Heavy- and light-chain changes in an antibody against the flagellar assembly factor FliW

FliW poses a mixed chemical problem. The target surface considered here has a loop, G43 to V47, with a lysine and a proline in it. Beside the loop lie greasy side chains such as F48, L67, L68 and L94, and further off is an acidic stretch, E87 to E91. A binder has to cover the greasy part, answer the charges, and satisfy the exposed backbone. The starting antibody put its heavy chain over the loop and the leucines, and its light chain along L92 to L94 and the acidic stretch. No laboratory binding data lie behind this account: the structures and the effects of every change are computed predictions. Residues are numbered sequentially along each chain, not by an antibody scheme.

Target, FliW from Nitrosomonadales: MKFTLTRFGSEVVDIDPQTVVSFPRGIAPFDKCTQYKLFHEEGKPSVFWLQSLDEADILFSVTDPSLLNLNYDVTLSEEEQALLEAEPGEELLLAVILYKNEMGVQANSRAPIILNINKRLGLQKTLQEIELQVSIKGS

Starting antibody, heavy and light variable domains: VH: QVHLQQSGAELMKPGASVKISCKATGYNDEIALTEWVKQRPGHGLEWLGEITSGFNSVHYNEKFKGKATFTTDTSSNTAYMQLSSLTSEDSAVYYCSRIFGFYAMNYWGQGTSVTVSS VL: DIVMTQATPSIPVTPGESVSISCRSNKSEGPFGVNPNIYWFLQRPGQSPRLLIFRIRNRVSGVPDRFSGSGSGTAFTLRISRVEAADVGIYFCLQKHGGLKTFGAGTKLELK

Backbone model:
């Protein structure tokens, strides 16, 4: 599939289906954008991009929260496990969305992204205030 | 191609301070995590902590808090570790590394030997 | 505090044999490993450590497929099939947990 990366100098690329991650619930506030290309730029392995394939102007930057000293103890509900098609022993990755404001680069630490890379499925999980007080440790 | 170059070996007196550099080339990331690791003969590898440039985050192993201080110079893509109040227990090889992320990186400096004389 | 135990300090091997190196942690990795946190390193004599396996079972690019990682909960294994002379060195496991990173004491792989 050919796609124009409008945020990267309008380069036309051939999208490898094996690099597409589906977000059945989307990524807030774009709940209708469900198909994303996950990639990083050459020489920049710490920040990944989630480029919407539904809307070329929708682009998220994400990173491993441990690079920011954000350590989560996330428990998935049965519904979340089903949405990710999660199986025991399967690797799930945690990511946080970065954004920039007047205070500099920030992370959306209350709404991490959970990725099942083997199934190419993703889910944004909004953490309750109580969940943030329990633990920021891996389980 | 990423390369981590550390400063040279240091021979130090007890009570002094030393500053070790780790310069990265071929690495152009907006967020750059540098790990610091200590190795003494017979003691294996010890994680000292980490510093992230671009996000202004520093995290120390509690055992080394107050002993080690991490800084960065983003313009030169260089990380620094300062060791204070040196004792013979600080005699070791010190590594900088960049290993962690979604796709693991496998970059280690060559090591910096610090020797603290009695 | 994380404690990573490598109970076997040294394993003698003959080239062509297979070997397993064990690592145990006092902090559990759950059945759904959201950011699984176990890593394996090799340090050859006179060299810097080298990452072999990240997140329990993923090989770093360029690491031969005769290296494999496995495990869950508190028990993890690095398996090396068809050991070669170049595999001699000290193998360290590492766990990331709660922002802390802790190495095991190492297991030395030696030729007989």
């Amino acid at each position: 599939m050919k796609f124009t990366l409008t945020r990267f100098g309008s380069e036309v690329v051939d999208i490898d289906p094996q690099t597409v991650v589906s977000f059945p619930r989307g990524i807030a506030p774009f709940d209708k954008c469900t198909q994303y290309k996950l990639f990083h730029e050459e020489g920049k392995p710490s920040v990944f991009w989630l480029q919407s394939l539904d809307e070329a102007d929708i682009l998220f930057s994400v990173t491993d929260p441990s690079l920011l000293n954000l350590n989560y103890d996330v428990t998935l509900s049965e519904e979340e496990q089903a949405l990710l098609e999660a199986e025991p022993g399967e690797e799930l990755l945690l990511a946080v969305i970065l954004y920039k404001n007047e205070m500099g680069v920030q992370a959306n630490s209350r709404a991490p992204i959970i990725l099942n890379i083997n199934k190419r499925l993703g889910l944004q999980k909004t953490l309750q205030e109580i969940e943030l007080q329990v633990s920021i440790k891996g389980s | 191609q990423v390369h981590l170059q550390q400063s040279g070996a240091e021979l130090m007196k007890p009570g002094a301070s030393v500053k070790i550099s780790c310069k990265a080339t071929g690495y152009n990331d907006e967020i750059a995590l540098t790990e610091w690791v200590k190795q003494r003969p017979g003691h294996g590898l010890e994680w000292l902590g980490e510093i992230t440039s671009g996000f202004n985050s520093v995290h120390y192993n509690e055992k080394f808090k107050g002993k080690a201080t991490f800084t960065t110079d983003t313009s030169s893509n260089t990380a620094y570790m300062q060791l204070s109040s040196l004792t013979s227990e600080d005699s070791a090889v010190y590594y900088c590394s960049r290993i962690f992320g979604f796709y693991a990186m496998n970059y280690w400096g060559q090591g910096t030997s610090v020797t603290v004389s009695s | 505090d994380i404690v990573m135990t490598q109970a076997t300090p040294s394993i003698p091997v003959t080239p062509g044999e297979s070997v397993s190196i064990s690592c145990r942690s006092n902090k559990s990795e759950g059945p759904f490993g959201v950011n699984p946190n176990i890593y394996w390193f090799l340090q050859r004599p006179g060299q810097s450590p080298r990452l072999l396996i990240f997140r329990i079972r993923n090989r770093v690019s360029g690491v031969p497929d005769r290296f494999s990682g496995s495990g869950s909960g508190t028990a993890f294994t690095l398996r090396i099939s068809r050991v070669e002379a170049a595999d001699v060195g000290i193998y360290f496991c590492l766990q990331k947990h709660g922002g802390l990173k802790t190495f095991g004491a190492g297991t030395k792989l030696e030729l007989k």

1. The first mutant carried four heavy-chain changes: N28D in CDR-H1, S57T in CDR-H2, and I99T and F100Y in CDR-H3. In the starting design, N28 paired backbone to backbone with target G43 and lay against K44. S57 and F100 made only slight contacts, and I99 made none that lasted. The combination is predicted to be advantageous, and it became the template. D28 kept only a light touch on G43 and K44, while Y100 now rested on P45. Heavy F102 also gained a backbone hydrogen bond to D64. A negative charge near K44 may have helped, but the four changes were not separated.

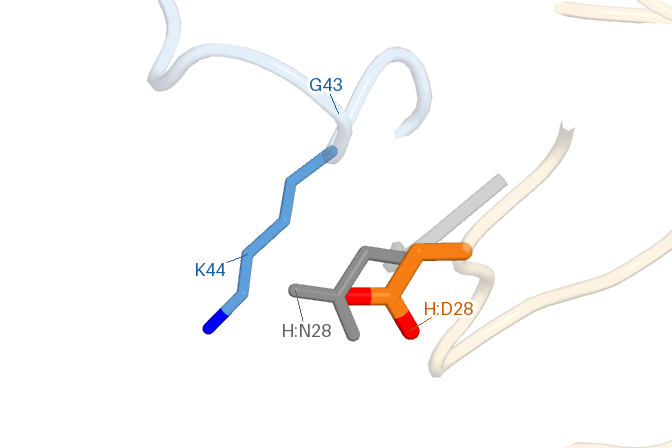
Heavy N28D, with the old side chain in gray, the new one in orange, and target residues G43 and K44 in blue. Dashes in these pictures mark polar contacts in a single prediction; the text follows the consensus of the predictions, so the two can differ.

2. The next mutant changed the light chain only: N35M in CDR-L1, R57T in CDR-L2 and G98Y in CDR-L3. N35 paired through its backbone with target L92, and its side chain hydrogen-bonded to the backbone of L94. The R57 side chain did the same to the backbone of G89, and G98 lightly met N71 and S135. The mutant is predicted to be severely damaging, so the template stayed. The model could not place it reliably on the target, which leaves no new contacts to read. One likely factor is that methionine cannot replace the hydrogen bonding of the asparagine side chain.

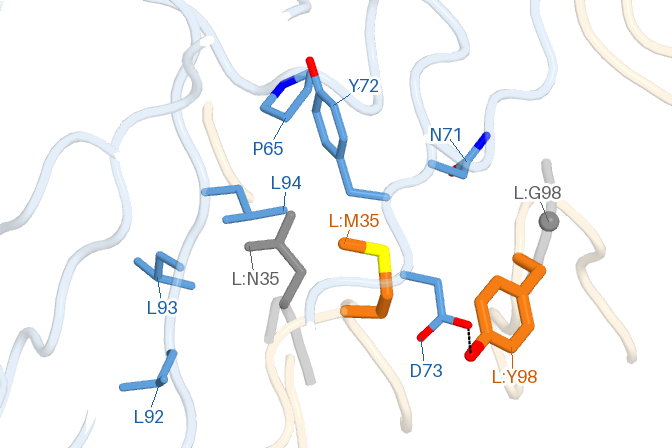
Light N35M and G98Y beside target residues P65, N71, Y72, D73, L92, L93 and L94.

3. This mutant combined heavy I31L in CDR-H1, heavy G101F in CDR-H3 and light K96R in CDR-L3. I31 hydrogen-bonded to target S46 through its backbone and covered L67. G101 and K96 had only light contacts, both of them including D64. The set is predicted to destabilize the complex strongly, and the template was kept. Yet the modelled contacts grew: L31 reached T63 and L68, F101 spread over F48, V62, T63 and D64, and R96 hydrogen-bonded to S66. Contacts alone do not explain the result. A bulky ring in place of glycine may have carried a cost they do not show.

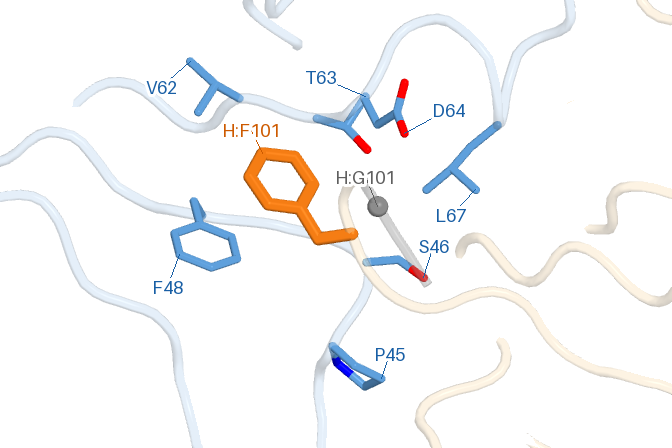
Heavy G101F beside target residues P45, S46, F48, V62, T63, D64 and L67.

4. Here heavy L33I in CDR-H1 was joined by light P31R and V34M, both in CDR-L1. L33 sat on target L67, P31 had no lasting contact, and V34 nestled against L92 and L94. The mutant is predicted to be damaging, and the template did not change. I33 still covered L67, R31 found no partner, and M34 reached further, to V74 and I114. Meanwhile light R57 lost its hydrogen bond to the backbone of G89. That loss may have contributed, though no single change can be blamed.

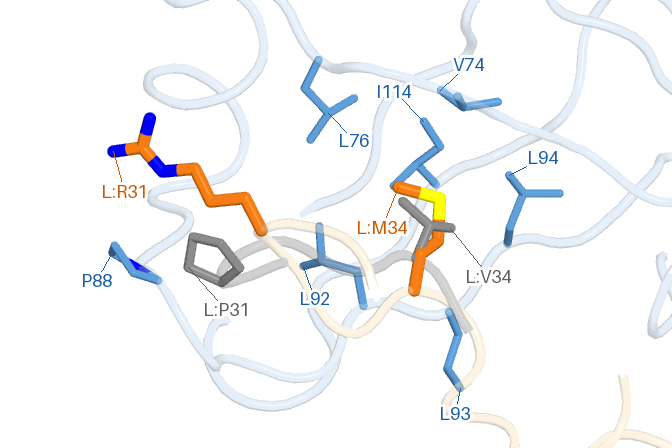
Light V34M and P31R beside target residues V74, L76, P88, L92, L93, L94 and I114.

5. Heavy D28E in CDR-H1 was tried with light F32L and N35D in CDR-L1. D28 lightly met target G43 and K44, F32 had no lasting contact, and N35 held L92 and L94 as described above. The mutant is predicted to be tolerated, with an effect close to neutral, and the template was retained. E28 behaved like D28. D35 gave up its hold on L92 and L94 for a slight contact with G89, while L32 settled among V74, L76, L92, L94 and I114, and the whole pose shifted. The new greasy contacts may have offset the lost hydrogen bonds.

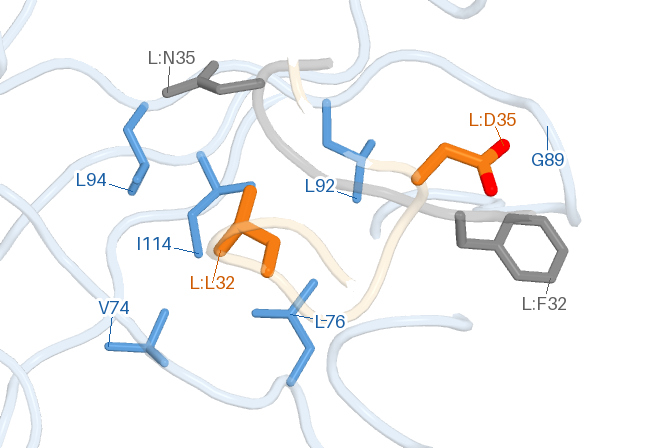
Light F32L and N35D, with the old binder laid onto the new pose, beside target residues V74, L76, G89, L92, L94 and I114.

6. Three light-chain changes came together: P31S and N35L in CDR-L1, and G98I in CDR-L3. P31 had no steady partner, N35 was the residue bound to target L92 and L94, and G98 brushed N71 and S135. This mutant is predicted to be highly damaging, and the template stood. Its placement on the target was too uncertain to interpret. Leucine has no polar group with which to replace the N35 side-chain hydrogen bond, a plausible part of the cause.

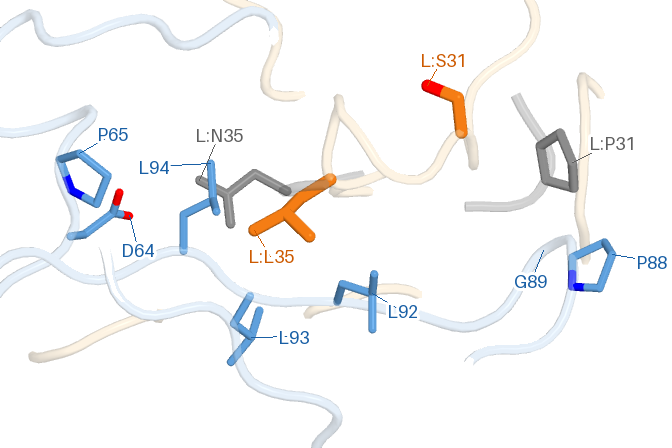
Light N35L and P31S beside target residues D64, P65, P88, G89, L92, L93 and L94.

7. This mutant held heavy D28N and L33W, both in CDR-H1, with light P31L in CDR-L1 and R57W in CDR-L2. D28 lay near target K44, L33 covered L67, P31 was idle, and R57 hydrogen-bonded to the backbone of G89. The combination is predicted to destabilize the complex severely, leaving the template in place. Again no dependable pose emerged. Tryptophan is much larger than leucine and may not have fitted at heavy 33, but the other changes are equally open to suspicion.

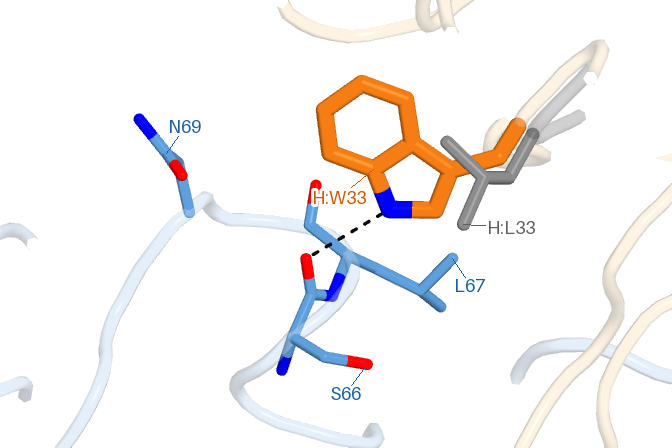
Heavy L33W beside target residues S66, L67 and N69.

8. Heavy I31S and L33W in CDR-H1 were combined with heavy F102L in CDR-H3 and light N35G in CDR-L1. I31 and L33 both covered target L67. F102 bonded to D64 through its backbone and lay against L93, L94 and A95, and N35 held L92 and L94. The mutant is predicted to be profoundly damaging, and the template remained. The model gave no trustworthy placement. Several contact residues were altered at once, three of them to smaller side chains, so lost contact surface is a reasonable guess.

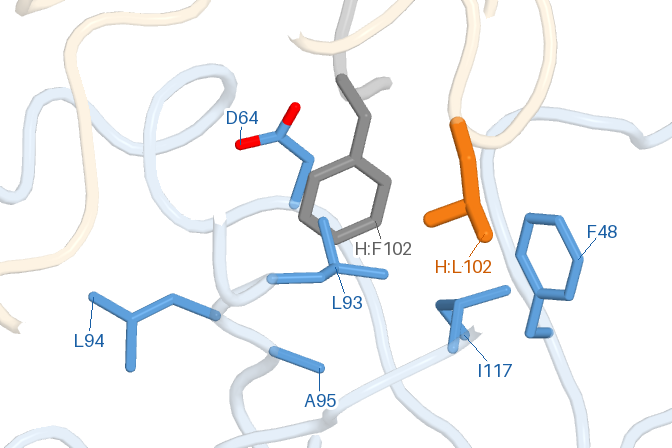
Heavy F102L beside target residues F48, D64, L93, L94, A95 and I117.

9. Three changes fell in CDR-H1, heavy D28F, E30D and L33P, and one in CDR-L3, light G99M. D28 lay near target K44, E30 formed a salt bridge with K44, L33 covered L67, and the G99 backbone hydrogen-bonded to N71. The mutant is predicted to be damaging, so the template was unchanged. F28 paired with the backbone of G43, P33 stayed on L67, and M99 moved onto N69. D30, however, touched nothing lasting. Aspartate is shorter than glutamate, which may be why the salt bridge vanished.

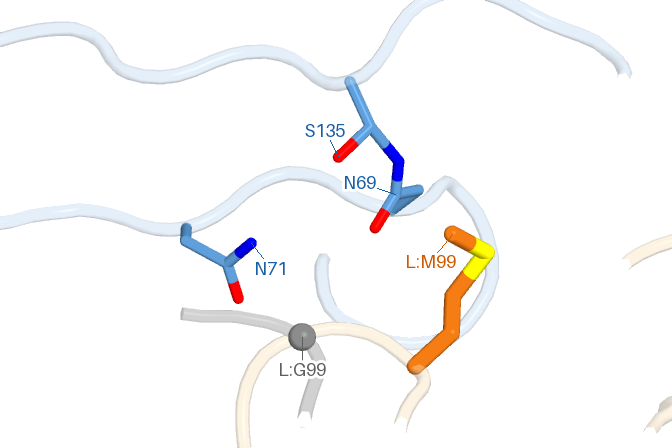
Light G99M beside target residues N69, N71 and S135.

10. All three changes here were in the heavy chain: I31L in CDR-H1, and T99I and Y100F in CDR-H3. The last two restored starting residues. I31 bonded to target S46 through its backbone and covered L67, T99 grazed L67, and Y100 rested on P45. The mutant is predicted to be severely destabilizing, and the template held. L31 kept its hydrogen bond and reached T63 and L68, I99 lost contact, and F100 slipped from P45 to a slight touch on L67. Both CDR-H3 changes removed a hydroxyl group, which may matter here.

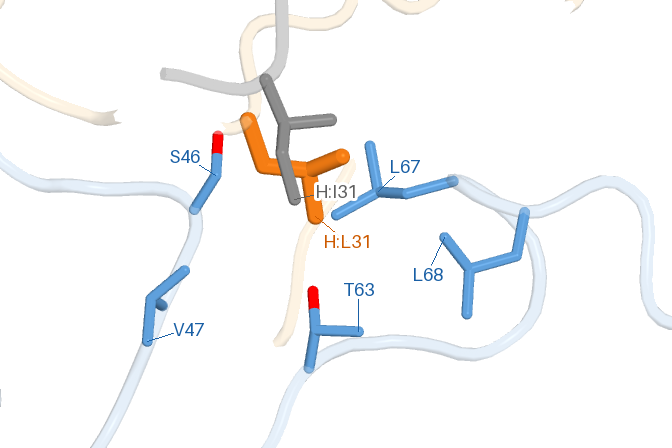
Heavy I31L beside target residues S46, V47, T63, L67 and L68.

11. Heavy T99D, Y100P and G101S, all in CDR-H3, were tried with light N35V in CDR-L1. T99 and G101 had light contacts, Y100 rested on target P45, and N35 held L92 and L94. The mutant is predicted to be gravely damaging, and the template was not replaced. The heavy chain looked well engaged: D99 lay on L67, P100 on P45, and S101 hydrogen-bonded to T63 and the backbone of S46. V35, though, kept only L94. Its side chain cannot hydrogen-bond, a likely contributor to the loss.

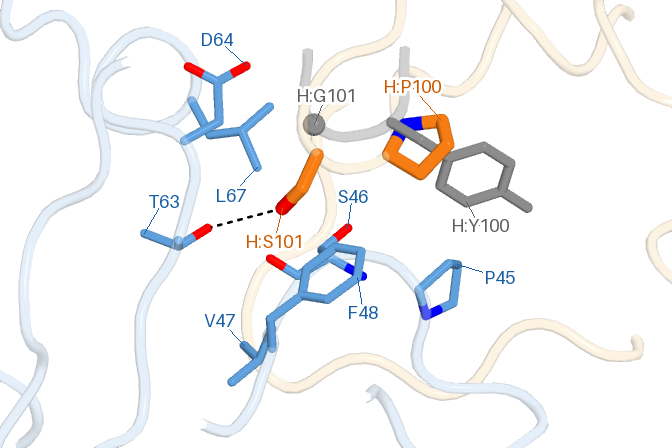
Heavy G101S and Y100P beside target residues P45, S46, V47, F48, T63, D64 and L67.

12. Heavy T52S and G54L, in CDR-H2, came with light G98N in CDR-L3. The T52 side chain hydrogen-bonded to the backbone of target L67, G54 touched nothing, and G98 grazed N71 and S135. The mutant is predicted to stabilize the complex, and it became the new template. S52 kept the hydrogen bond and added contact with L68, where L54 also landed. N98 shifted slightly, to N71 and D73, and heavy T57 gained hydrogen bonds to N69. Leucine against leucine at L68 is the simplest explanation, though not an isolated one.

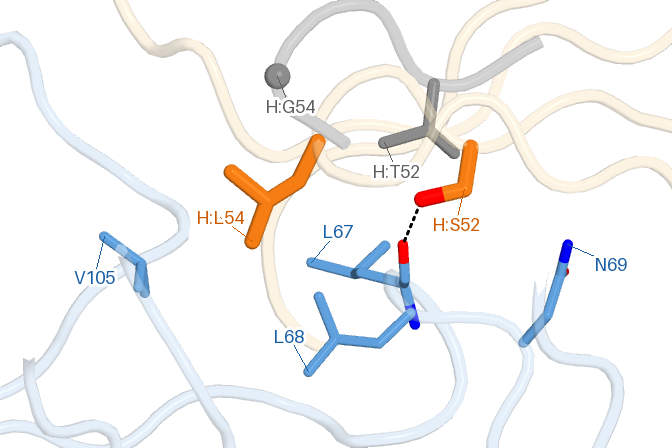
Heavy T52S and G54L beside target residues L67, L68, N69 and V105.

13. Heavy T99I and Y100F in CDR-H3 returned, this time with light F32Y in CDR-L1. In the new template T99 lay on target L67, Y100 on P45, and F32 against Q81, A86, E87 and P88. The mutant is predicted to be extremely damaging, and the template stayed. F100 kept P45, but I99 loosened from L67, and Y32 left its former partners for slight contact with L76 and L92. The lost surface around light 32 may be part of the cause.

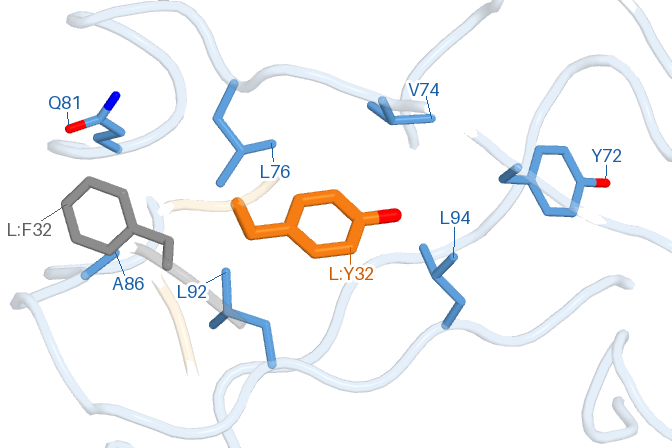
Light F32Y beside target residues Y72, V74, L76, Q81, A86, L92 and L94.

14. Heavy S52T in CDR-H2 restored the starting residue, alongside heavy M105Y in CDR-H3 and light G33Q in CDR-L1. The S52 side chain hydrogen-bonded to the backbone of target L67, M105 had no steady contact, and G33 paired with L92 through its backbone. The mutant is predicted to be advantageous, and it replaced the template. T52 traded its hydrogen bond for contact with L68 and N69, Y105 settled on P45, and Q33 kept its pairing while covering G89. An aromatic ring against proline is a plausible source of the gain, but the changes were not tested apart.

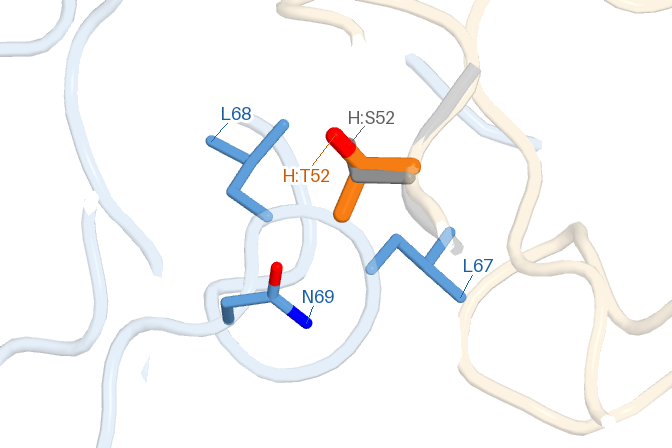
Heavy S52T beside target residues L67, L68 and N69.

15. Heavy D29N and L33I in CDR-H1 were paired with light K96T in CDR-L3. The D29 side chain hydrogen-bonded to target S46, both to its backbone and to its side chain. L33 covered L67, and K96 hydrogen-bonded to N71. The mutant is predicted to be damaging, and the template was kept. I33 stayed on L67, but N29 and T96 made no lasting contact. Heavy E30 partly filled the gap, reaching K44, P45 and the backbone of S46. Losing the negative charge of D29 may have weakened this corner.

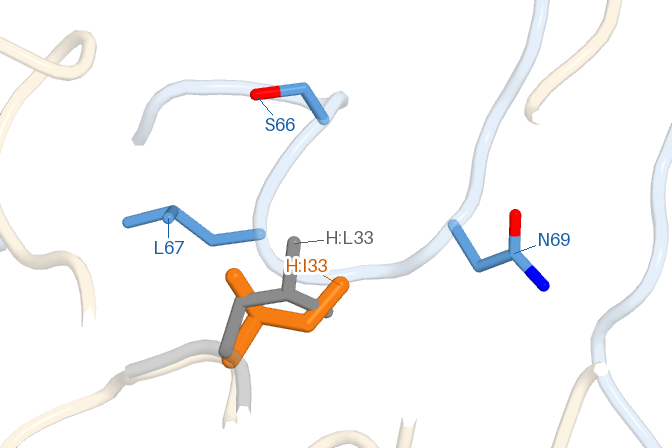
Heavy L33I beside target residues S66, L67 and N69.

The best design overall was mutant 14, predicted to be greatly advantageous over the start. It differs from the start by heavy N28D, G54L, S57T, I99T, F100Y and M105Y, and by light G33Q and G98N.

Final antibody, heavy and light variable domains: VH: QVHLQQSGAELMKPGASVKISCKATGYDDEIALTEWVKQRPGHGLEWLGEITSLFNTVHYNEKFKGKATFTTDTSSNTAYMQLSSLTSEDSAVYYCSRTYGFYAYNYWGQGTSVTVSS VL: DIVMTQATPSIPVTPGESVSISCRSNKSEGPFQVNPNIYWFLQRPGQSPRLLIFRIRNRVSGVPDRFSGSGSGTAFTLRISRVEAADVGIYFCLQKHNGLKTFGAGTKLELK

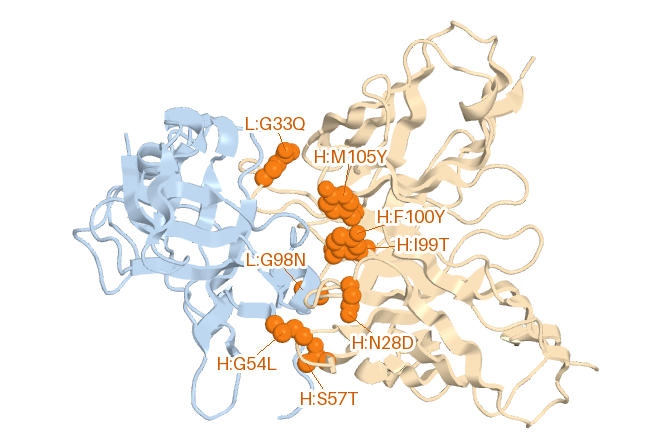
The whole final complex, with the target in pale blue, the binder in pale orange, and the side chains that differ from the start as orange spheres.

What this target wants from a binder can be stated only as what the predictions favor, and most changes were tested in groups.

Around the K44 to S46 loop, they favor acidic side chains in CDR-H1. D28 arrived with a gain and E28 was tolerated, while D29 and E30 belonged to templates whose D29N and E30D mutants fared worse. Aromatic residues suit P45, with Y at heavy 100 and 105. T99 and Y100 are best kept together, since both mutants that reversed the pair lost heavily.

Over the leucines, the predictions favor I31, L33 and L54, with F102 reaching across to L93. Every replacement tried at heavy 31 and 33 sat in a losing mutant, even where contact with L67 survived. Heavy 52 accepted either S or T. Heavy G101 is best left small: F and S there both appeared in strongly damaging mutants.

On the light chain, N35 is the position to protect. M, L, G and V all came in severely damaging combinations, and only D was tolerated, with a shifted pose. R57 should stay long and charged to reach the backbone of G89. R55 and N58, never varied, bind E91 in the final model. At light 32 a greasy side chain is favored, F or possibly L, and at light 98 N is preferred to the bulkier Y or I.

The broadest caution is that added contacts did not guarantee a better prediction. Larger side chains helped at open spots such as heavy 54, but those placed where the chains already met closely were usually in mutants that lost.